The hard part of this site is that it is greasy and charged at once. The target, an HD domain-containing protein, offers tyrosine, leucine, valine and phenylalanine side chains, but arginines, lysines and glutamates are threaded between them. A binder has to cover the first group without stranding a charge there, and answer the second group with the opposite charge. The starting point here was a 73-residue helical minibinder, changed one or two residues at a time, with each variant compared with the best design so far, which I'll call the template. The structures are computer models, and the effects on binding were predicted by scoring those modelled interfaces; nothing was measured at the bench.

Target: MDKDYILKIFPEIDEIKNRDLSEGVIRAWLLGIEMGGWKEIEDIPFTLLIPTEKSLIEHTRSVTQMAMAIARVKKELNWDYIVAGGLVHDVGKLLEYEWRDGKFMKSLYGRLVRHPVSGYHLCLQAGLPLEIAHIVVAHSEEGEKVSRSPEAIVIHHCDFTDFEIEKVRV

Starting binder: MTLLERFQSELAGLSDEQNRKDFARLALMAYEAAVEAKNGGPILDPDMDPSDLDEVSPEDRREFLEAAYEAMQ

This is the structural model for those sequences.
Amino acid sequence: MDKDYILKIFPEIDEIKNRDLSEGVIRAWLLGIEMGGWKEIEDIPFTLLIPTEKSLIEHTRSVTQMAMAIARVKKELNWDYIVAGGLVHDVGKLLEYEWRDGKFMKSLYGRLVRHPVSGYHLCLQAGLPLEIAHIVVAHSEEGEKVSRSPEAIVIHHCDFTDFEIEKVRV
Amino acid sequence: MTLLERFQSELAGLSDEQNRKDFARLALMAYEAAVEAKNGGPILDPDMDPSDLDEVSPEDRREFLEAAYEAMQ
């Protein structure tokens, strides 16, 4: 899996205006794939806690597209932070999950270091700015202990909206 | 690779000392949230399973805590 593959699965990357941010998003996913030892990622579920067919990739795109719709209305939001932040918000699941014995499950590391925290690390190692790493660590429960930026607020609510809709459908 | 080896490798991947301290602090904060949830505290993220902590040995937890605490210094 290379840069062209990441661009294919996430066409929303082309909506990022700052080239350094779009390249950082690609690097974060490629780093997570390498560190997680993944040979393929399209079947990774977005969560292990409900019986869903929705993949990590589908969830990531849904959250990003919802956040973009909000940013078209609330123009004070940083467009690039919304798109980049949405695309990397769950990238830490590449370290949180593993394929073992014919099923997806929590890795030993992921049982202790949740995806908002490992995703924060992936963002920084990929050279993404602190504003993007903040969205990632703050989008979930960890974010209740910090002041969320406007963009983190949007990603947080879009993430929970996607999860809760899926939860009532399954 | 062990849990400690993975965590130390991730710390070493951050060249900036403040970023290492912040990552370690965030990892400890997440651990404390997992402990609170396991002990009947609130679960604010529907994608969190408090039983995950039970599958981490006391030795692995202790080594993680020591490494994170040291990195915060």

The first variant was Leu3→Trp + Arg6→Phe, both on the binder's first helix. It came out far behind the template in the prediction. Leu3 had packed against the target's Leu108, Tyr109 and Leu112, and Trp3 kept only the last two. Arg6 had rested on Tyr109 and hydrogen-bonded to the backbone of Met35; Phe6 instead lay against Met35, Leu95 and Tyr109. The bulk of the Trp may have been hard to fit, but much of the contact survived, so the size of the drop isn't really explained. The template stayed as it was.

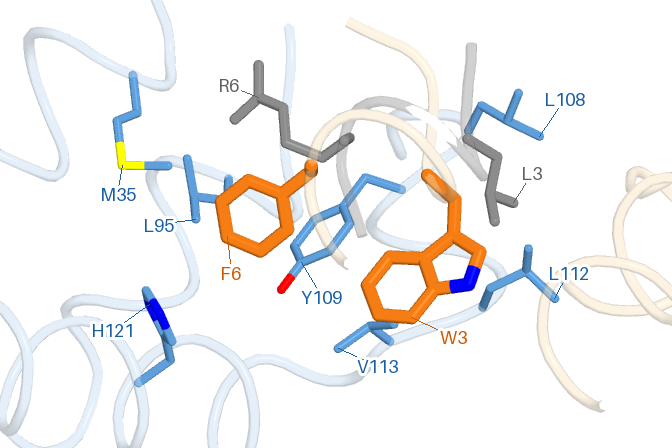
Leu3→Trp and Arg6→Phe beside target residues Met35, Leu95, Leu108, Tyr109 and Leu112, with the old side chains in gray, the new ones in orange and the target in blue. In every panel, a dashed line is a polar contact in that particular model; only those that persist from model to model count as bonds in the text.

Next came Asp52→Pro + Phe64→Tyr, on helices 3 and 4. Predicted affinity fell sharply. In the template, Asp52 made salt bridges with the target's Lys106 and Arg111, while Phe64 packed on Leu112. The model did not settle on a reliable placement for the variant, so there are no new contacts to read. Proline has no charge to offer those two basic residues, which probably hurt, though the pair doesn't show how the loss was shared. The template was kept.

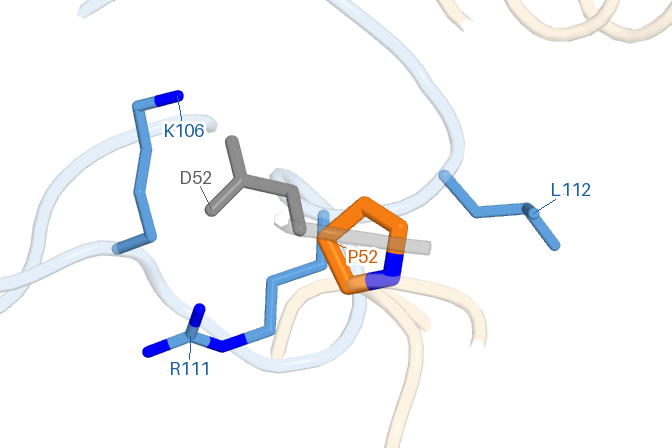
Asp52→Pro, laid onto the earlier design's pose, near target residues Lys106, Arg111 and Leu112.

On helix 2, the swaps were Ala27→Ser + Met29→Leu. The predicted effect was strongly negative. Ala27 had only grazed the target's Val117, and Met29 had packed on Lys145. These are modest changes in size, yet the variant had no dependable modelled pose, and the contacts don't say why. The template carried on unchanged.

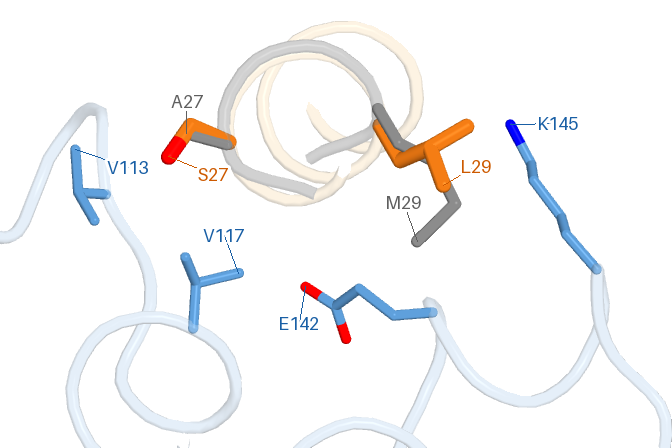
Ala27→Ser and Met29→Leu near target residues Val117, Glu142 and Lys145.

The variant Phe7→Tyr + Pro46→His touched two separate places, helix 1 and the long loop after helix 2. The modelled interaction became much weaker. Phe7 had packed on the target's Tyr109, and Pro46 had sat against Phe160 and Phe163. Each swap adds polarity to a side chain facing aromatic rings, a plausible cost, but neither was isolated and the new pose was too uncertain to interpret. Neither swap was kept.

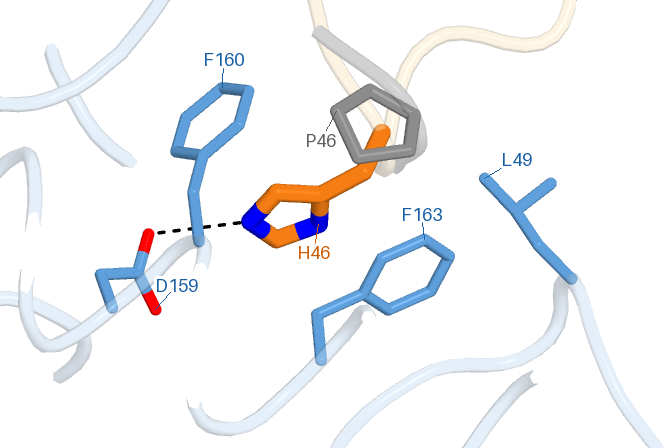
Pro46→His near target residues Phe160 and Phe163.

Phe7→Ile was then tried alone. Predicted binding was greatly reduced. The template's Phe7 put an aromatic ring against the target's Tyr109; Ile is still greasy but has no ring, and the model found no convincing arrangement for it. A likely reading is that aromatic character matters here. The Phe stayed.

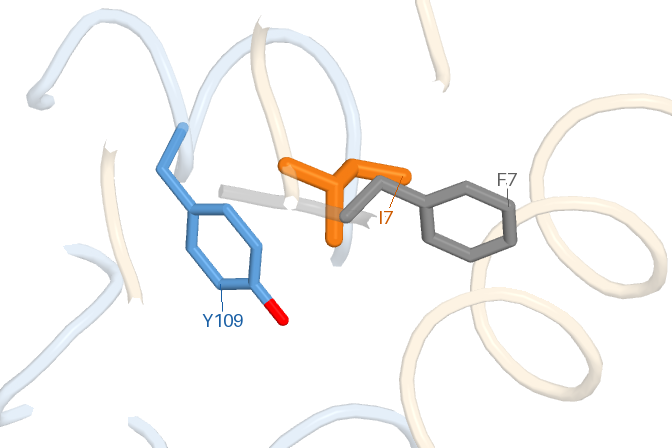
Phe7→Ile next to target residue Tyr109.

Met48→Trp + Asp49→Trp changed two neighbors in the loop. This variant landed far behind in the prediction. Met48 had packed on the target's Arg114 and Asp49 on Leu49. Two bulky indoles side by side may simply have been too much for this stretch, although without a trustworthy pose that is an inference from size alone. The template kept Met48 and Asp49.

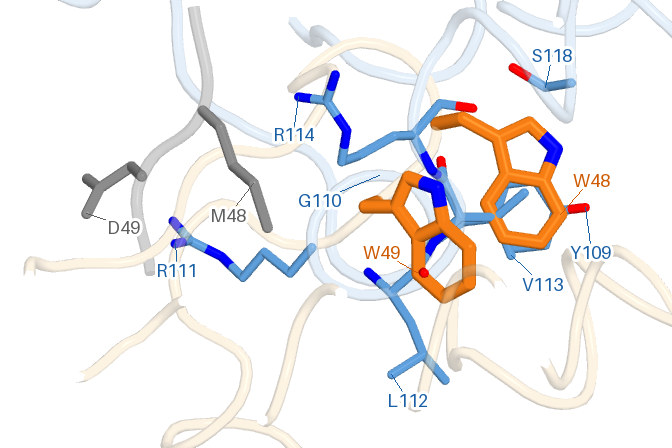
Met48→Trp and Asp49→Trp, laid onto the earlier design's pose, around target residues Arg111, Leu112 and Arg114.

With Asp45→Leu + Glu55→Trp, two acidic residues became hydrophobic ones. Predicted affinity dropped by a wide margin. Asp45, in the loop, had formed a salt bridge with the target's Arg114, hydrogen-bonded to Ser140 and packed on Glu141; Glu55, on helix 3, had packed on Arg111. Leu cannot pair with an arginine's charge, which probably accounts for part of the loss. The variant's own pose was unreliable, and the two swaps can't be separated. Both acids remained in the template.

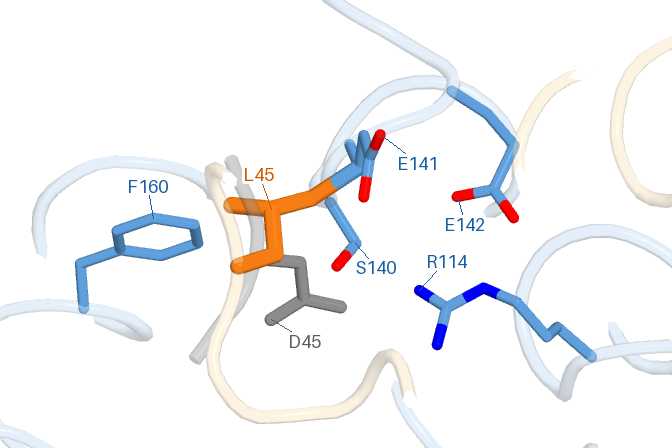
Asp45→Leu near target residues Arg114, Ser140 and Glu141.

Phe64→Tyr, seen earlier in a pair, was now tested by itself. Again the modelled interaction was much weaker. Phe64 packs on the target's Leu112 from helix 4, and the only addition is a hydroxyl group. That polar group may sit badly against a leucine, though no confident placement was available to check it. So this swap alone was enough for a large predicted loss, whatever Asp52→Pro added before. Phe64 was retained.

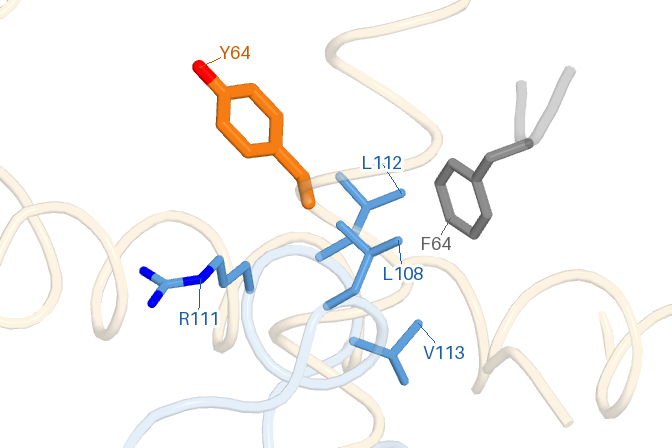
Phe64→Tyr, laid onto the earlier design's pose, near target residues Leu108, Leu112 and Val113.

Leu3→Ile + Phe64→Ala trimmed or reshaped two greasy side chains. Predicted binding was again far poorer. Ile3 held on to all three of Leu3's partners, Leu108, Tyr109 and Leu112 on the target, whereas Ala64 was left with only a trace of contact with Leu112. Binder Phe23 picked up Tyr120, but Asp52 lost its salt bridge with Arg111. The small Ala probably left a gap, although the paired design stops short of proving it. The template did not change.

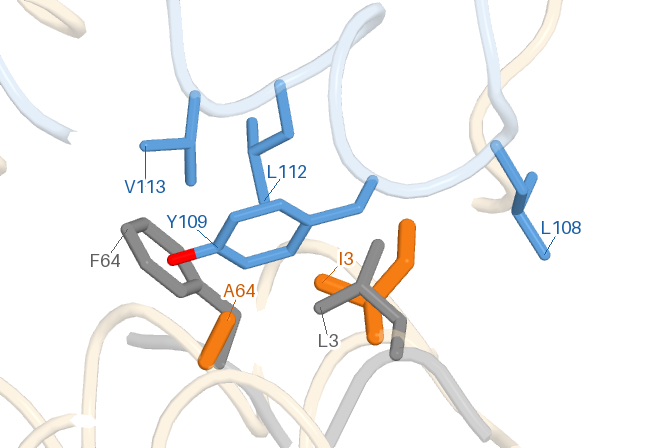
Leu3→Ile and Phe64→Ala near target residues Leu108, Tyr109, Leu112 and Val113.

Phe23→Arg + Pro42→Leu paired a helix 2 residue with one in the loop. The prediction put this variant far behind. Phe23 had packed on the target's Val117 and His121, while Pro42 made only marginal contact with Glu141. Placing a positive charge against Val117 is the likelier problem, but the pose was unresolved and the swaps came together. The template was carried forward intact.

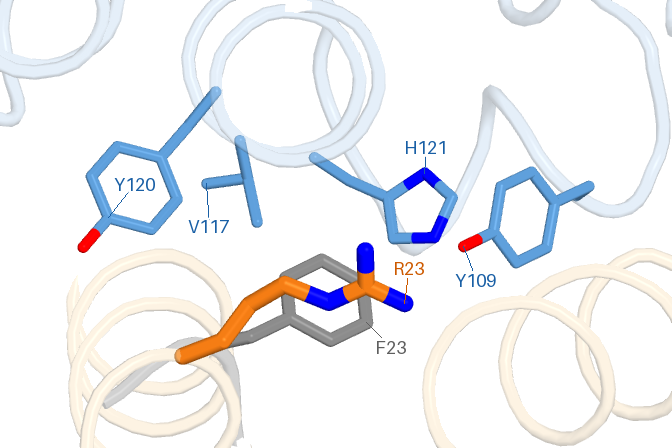
Phe23→Arg, laid onto the earlier design's pose, near target residues Val117, Tyr120 and His121.

Asn19→His + Leu44→Lys combined another helix 2 position with another loop position. This variant came out ahead in the prediction. His19 packed on the target's Leu124 just as Asn19 had. Leu44 had packed on Glu141 and Glu144; Lys44 packed on Glu144, formed a salt bridge with it, and made a hydrogen bond to Glu141 through its own backbone. Met48 also gained contact with Glu141, and Phe64 with Val113. Matching a lysine to an acidic patch is the natural explanation, but His19 may have contributed. Both swaps entered the template.

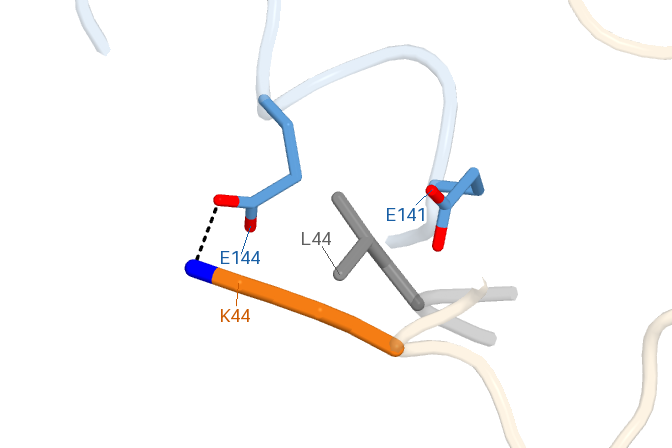
Leu44→Lys beside target residues Glu141 and Glu144.

On that new template, Glu10→Asp + Asp52→Asn left predicted binding about the same. Asp10 kept the hydrogen bonds to the target's Tyr109 and His121 but no longer packed on Met35 or Tyr109. Asn52 exchanged salt bridges with Lys106 and Arg111 for hydrogen bonds to both. Elsewhere, Asp49 gained a salt bridge with Lys106 and Glu55 one with Arg111, which may have offset the charge lost at position 52. With no clear gain, the swaps were not adopted.

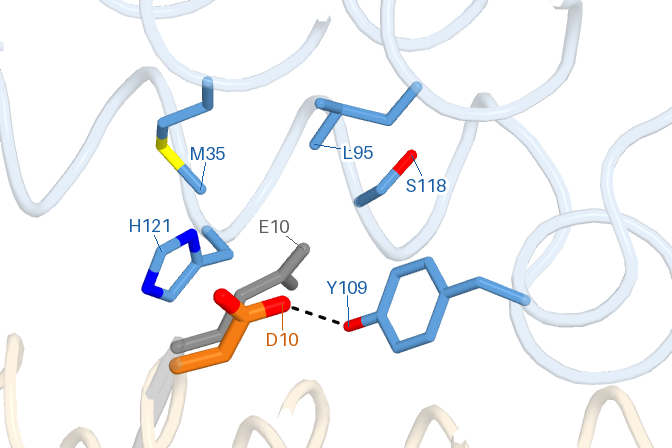
Glu10→Asp near target residues Met35, Tyr109 and His121.

Met48→Val was a single swap in the loop. Predicted affinity fell a long way. Met48 had packed on the target's Arg114 and Glu141; Val48 reached only Arg114. The disturbance spread: Lys44 lost both its salt bridge with Glu144 and its backbone hydrogen bond to Glu141, and Asp47 lost its packing on Phe163, while Asp45 gained a hydrogen bond to the backbone of Glu141. The shorter side chain probably supports this loop less well. Met48 stayed.

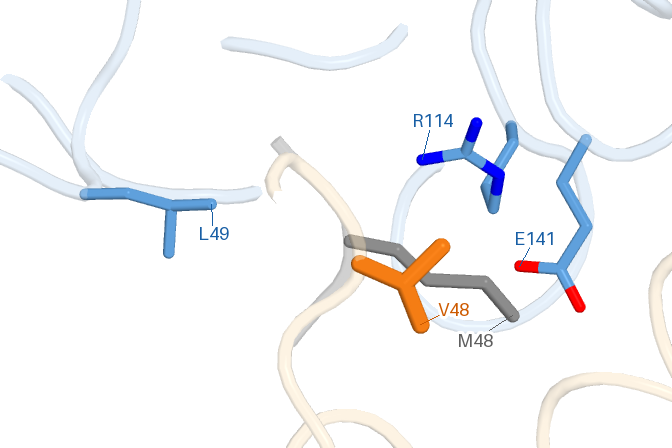
Met48→Val near target residues Arg114 and Glu141.

Arg6→Gln returned to helix 1. Predicted binding improved. Gln6 still packed on the target's Tyr109 but gave up Arg6's hydrogen bond to the backbone of Met35. Phe23 gained Tyr120 and Ala30 gained Glu142, while Val56 lost Leu108 and Phe64 lost Val113. That tally doesn't obviously explain a gain; one possibility is that Arg6, which had no acidic partner, was paying for an unanswered charge. Gln6 joined the template.

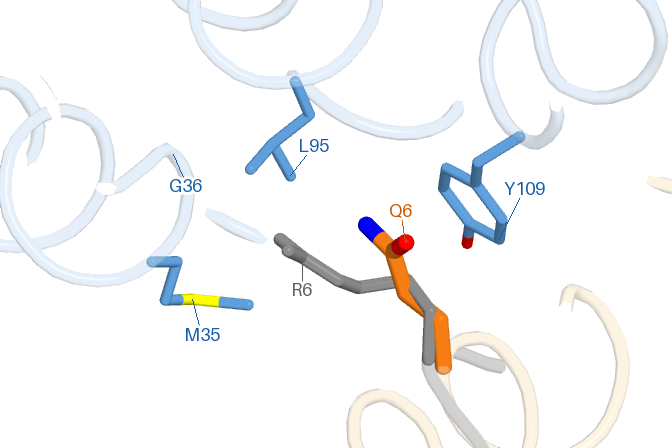
Arg6→Gln near target residues Met35, Leu95 and Tyr109.

Leu26→Tyr + Ala33→Val enlarged two side chains on helix 2. The modelled interaction got stronger. Leu26 had packed on the target's Tyr120 and Val137, and Tyr26 added Val117. Ala33 had hardly met Lys145; Val33 packed on it and on Glu141. Asp22 gained Tyr120, Met29 gained Glu142 and Phe64 regained Val113, though Phe23 lost Tyr120. Larger side chains covering more surface is the simplest reading, with the credit undivided. Both swaps were kept.

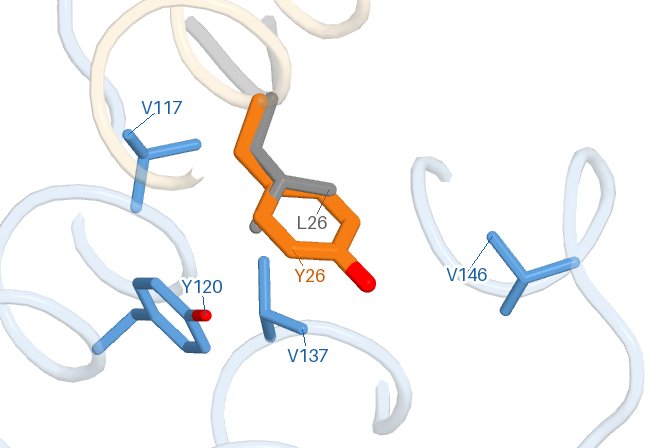
Leu26→Tyr near target residues Val117, Tyr120 and Val137.

That last variant is the best overall, and it is predicted to bind far better than the starting design. It carries Arg6→Gln + Asn19→His + Leu26→Tyr + Ala33→Val + Leu44→Lys.

Final binder: MTLLEQFQSELAGLSDEQHRKDFARYALMAYEVAVEAKNGGPIKDPDMDPSDLDEVSPEDRREFLEAAYEAMQ

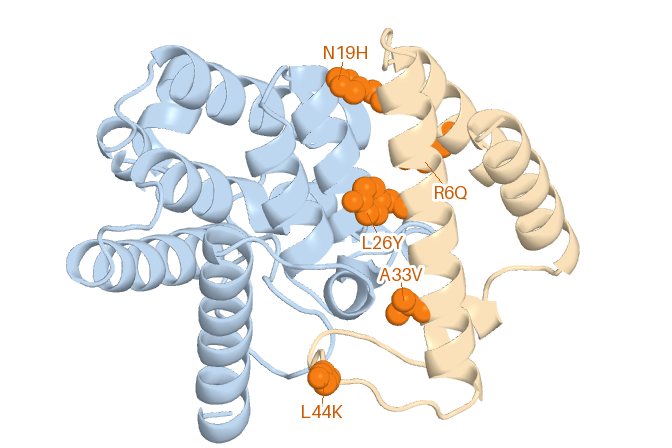
The whole final complex, with the target in pale blue, the binder in pale orange and the side chains that differ from the start as orange spheres.

So what does this target want from a binder? The predictions favor a greasy, well-fitted core. Position 7 wants Phe against the target's Tyr109: Ile alone failed badly, and Tyr did too, though only in a pair. Position 64 wants Phe against Leu112, since Tyr alone was costly and Ala looked poor in a pair. Leu3 and Phe23 are best left alone, on the softer evidence of paired swaps. At position 26, a large aromatic such as Tyr looks useful over Val117, Tyr120 and Val137, and a modest Val at position 33 came along with it.

Around that core, charges should be matched. Lys44 suits the acidic patch at Glu141 and Glu144, while Asp45, Asp47 and Asp52 face Arg114, Lys93, and Lys106 with Arg111. Asp45 is worth keeping, although its replacement was tested only alongside another swap. Position 52 tolerated Asn in a pair that broke even, so a polar side chain may be enough there; Pro is a poor bet. At position 6, neutral, polar Gln was favored over Arg. Met48 deserves protection, as Val alone weakened the prediction and a pair of Trp residues at 48 and 49 did no better.

What to avoid, then, is added polarity against the greasy patches, undersized side chains where the core needs filling, and bulky aromatics pushed into the loop. Small changes aren't automatically safe either: Ala27→Ser + Met29→Leu looked mild and was predicted to cost a great deal.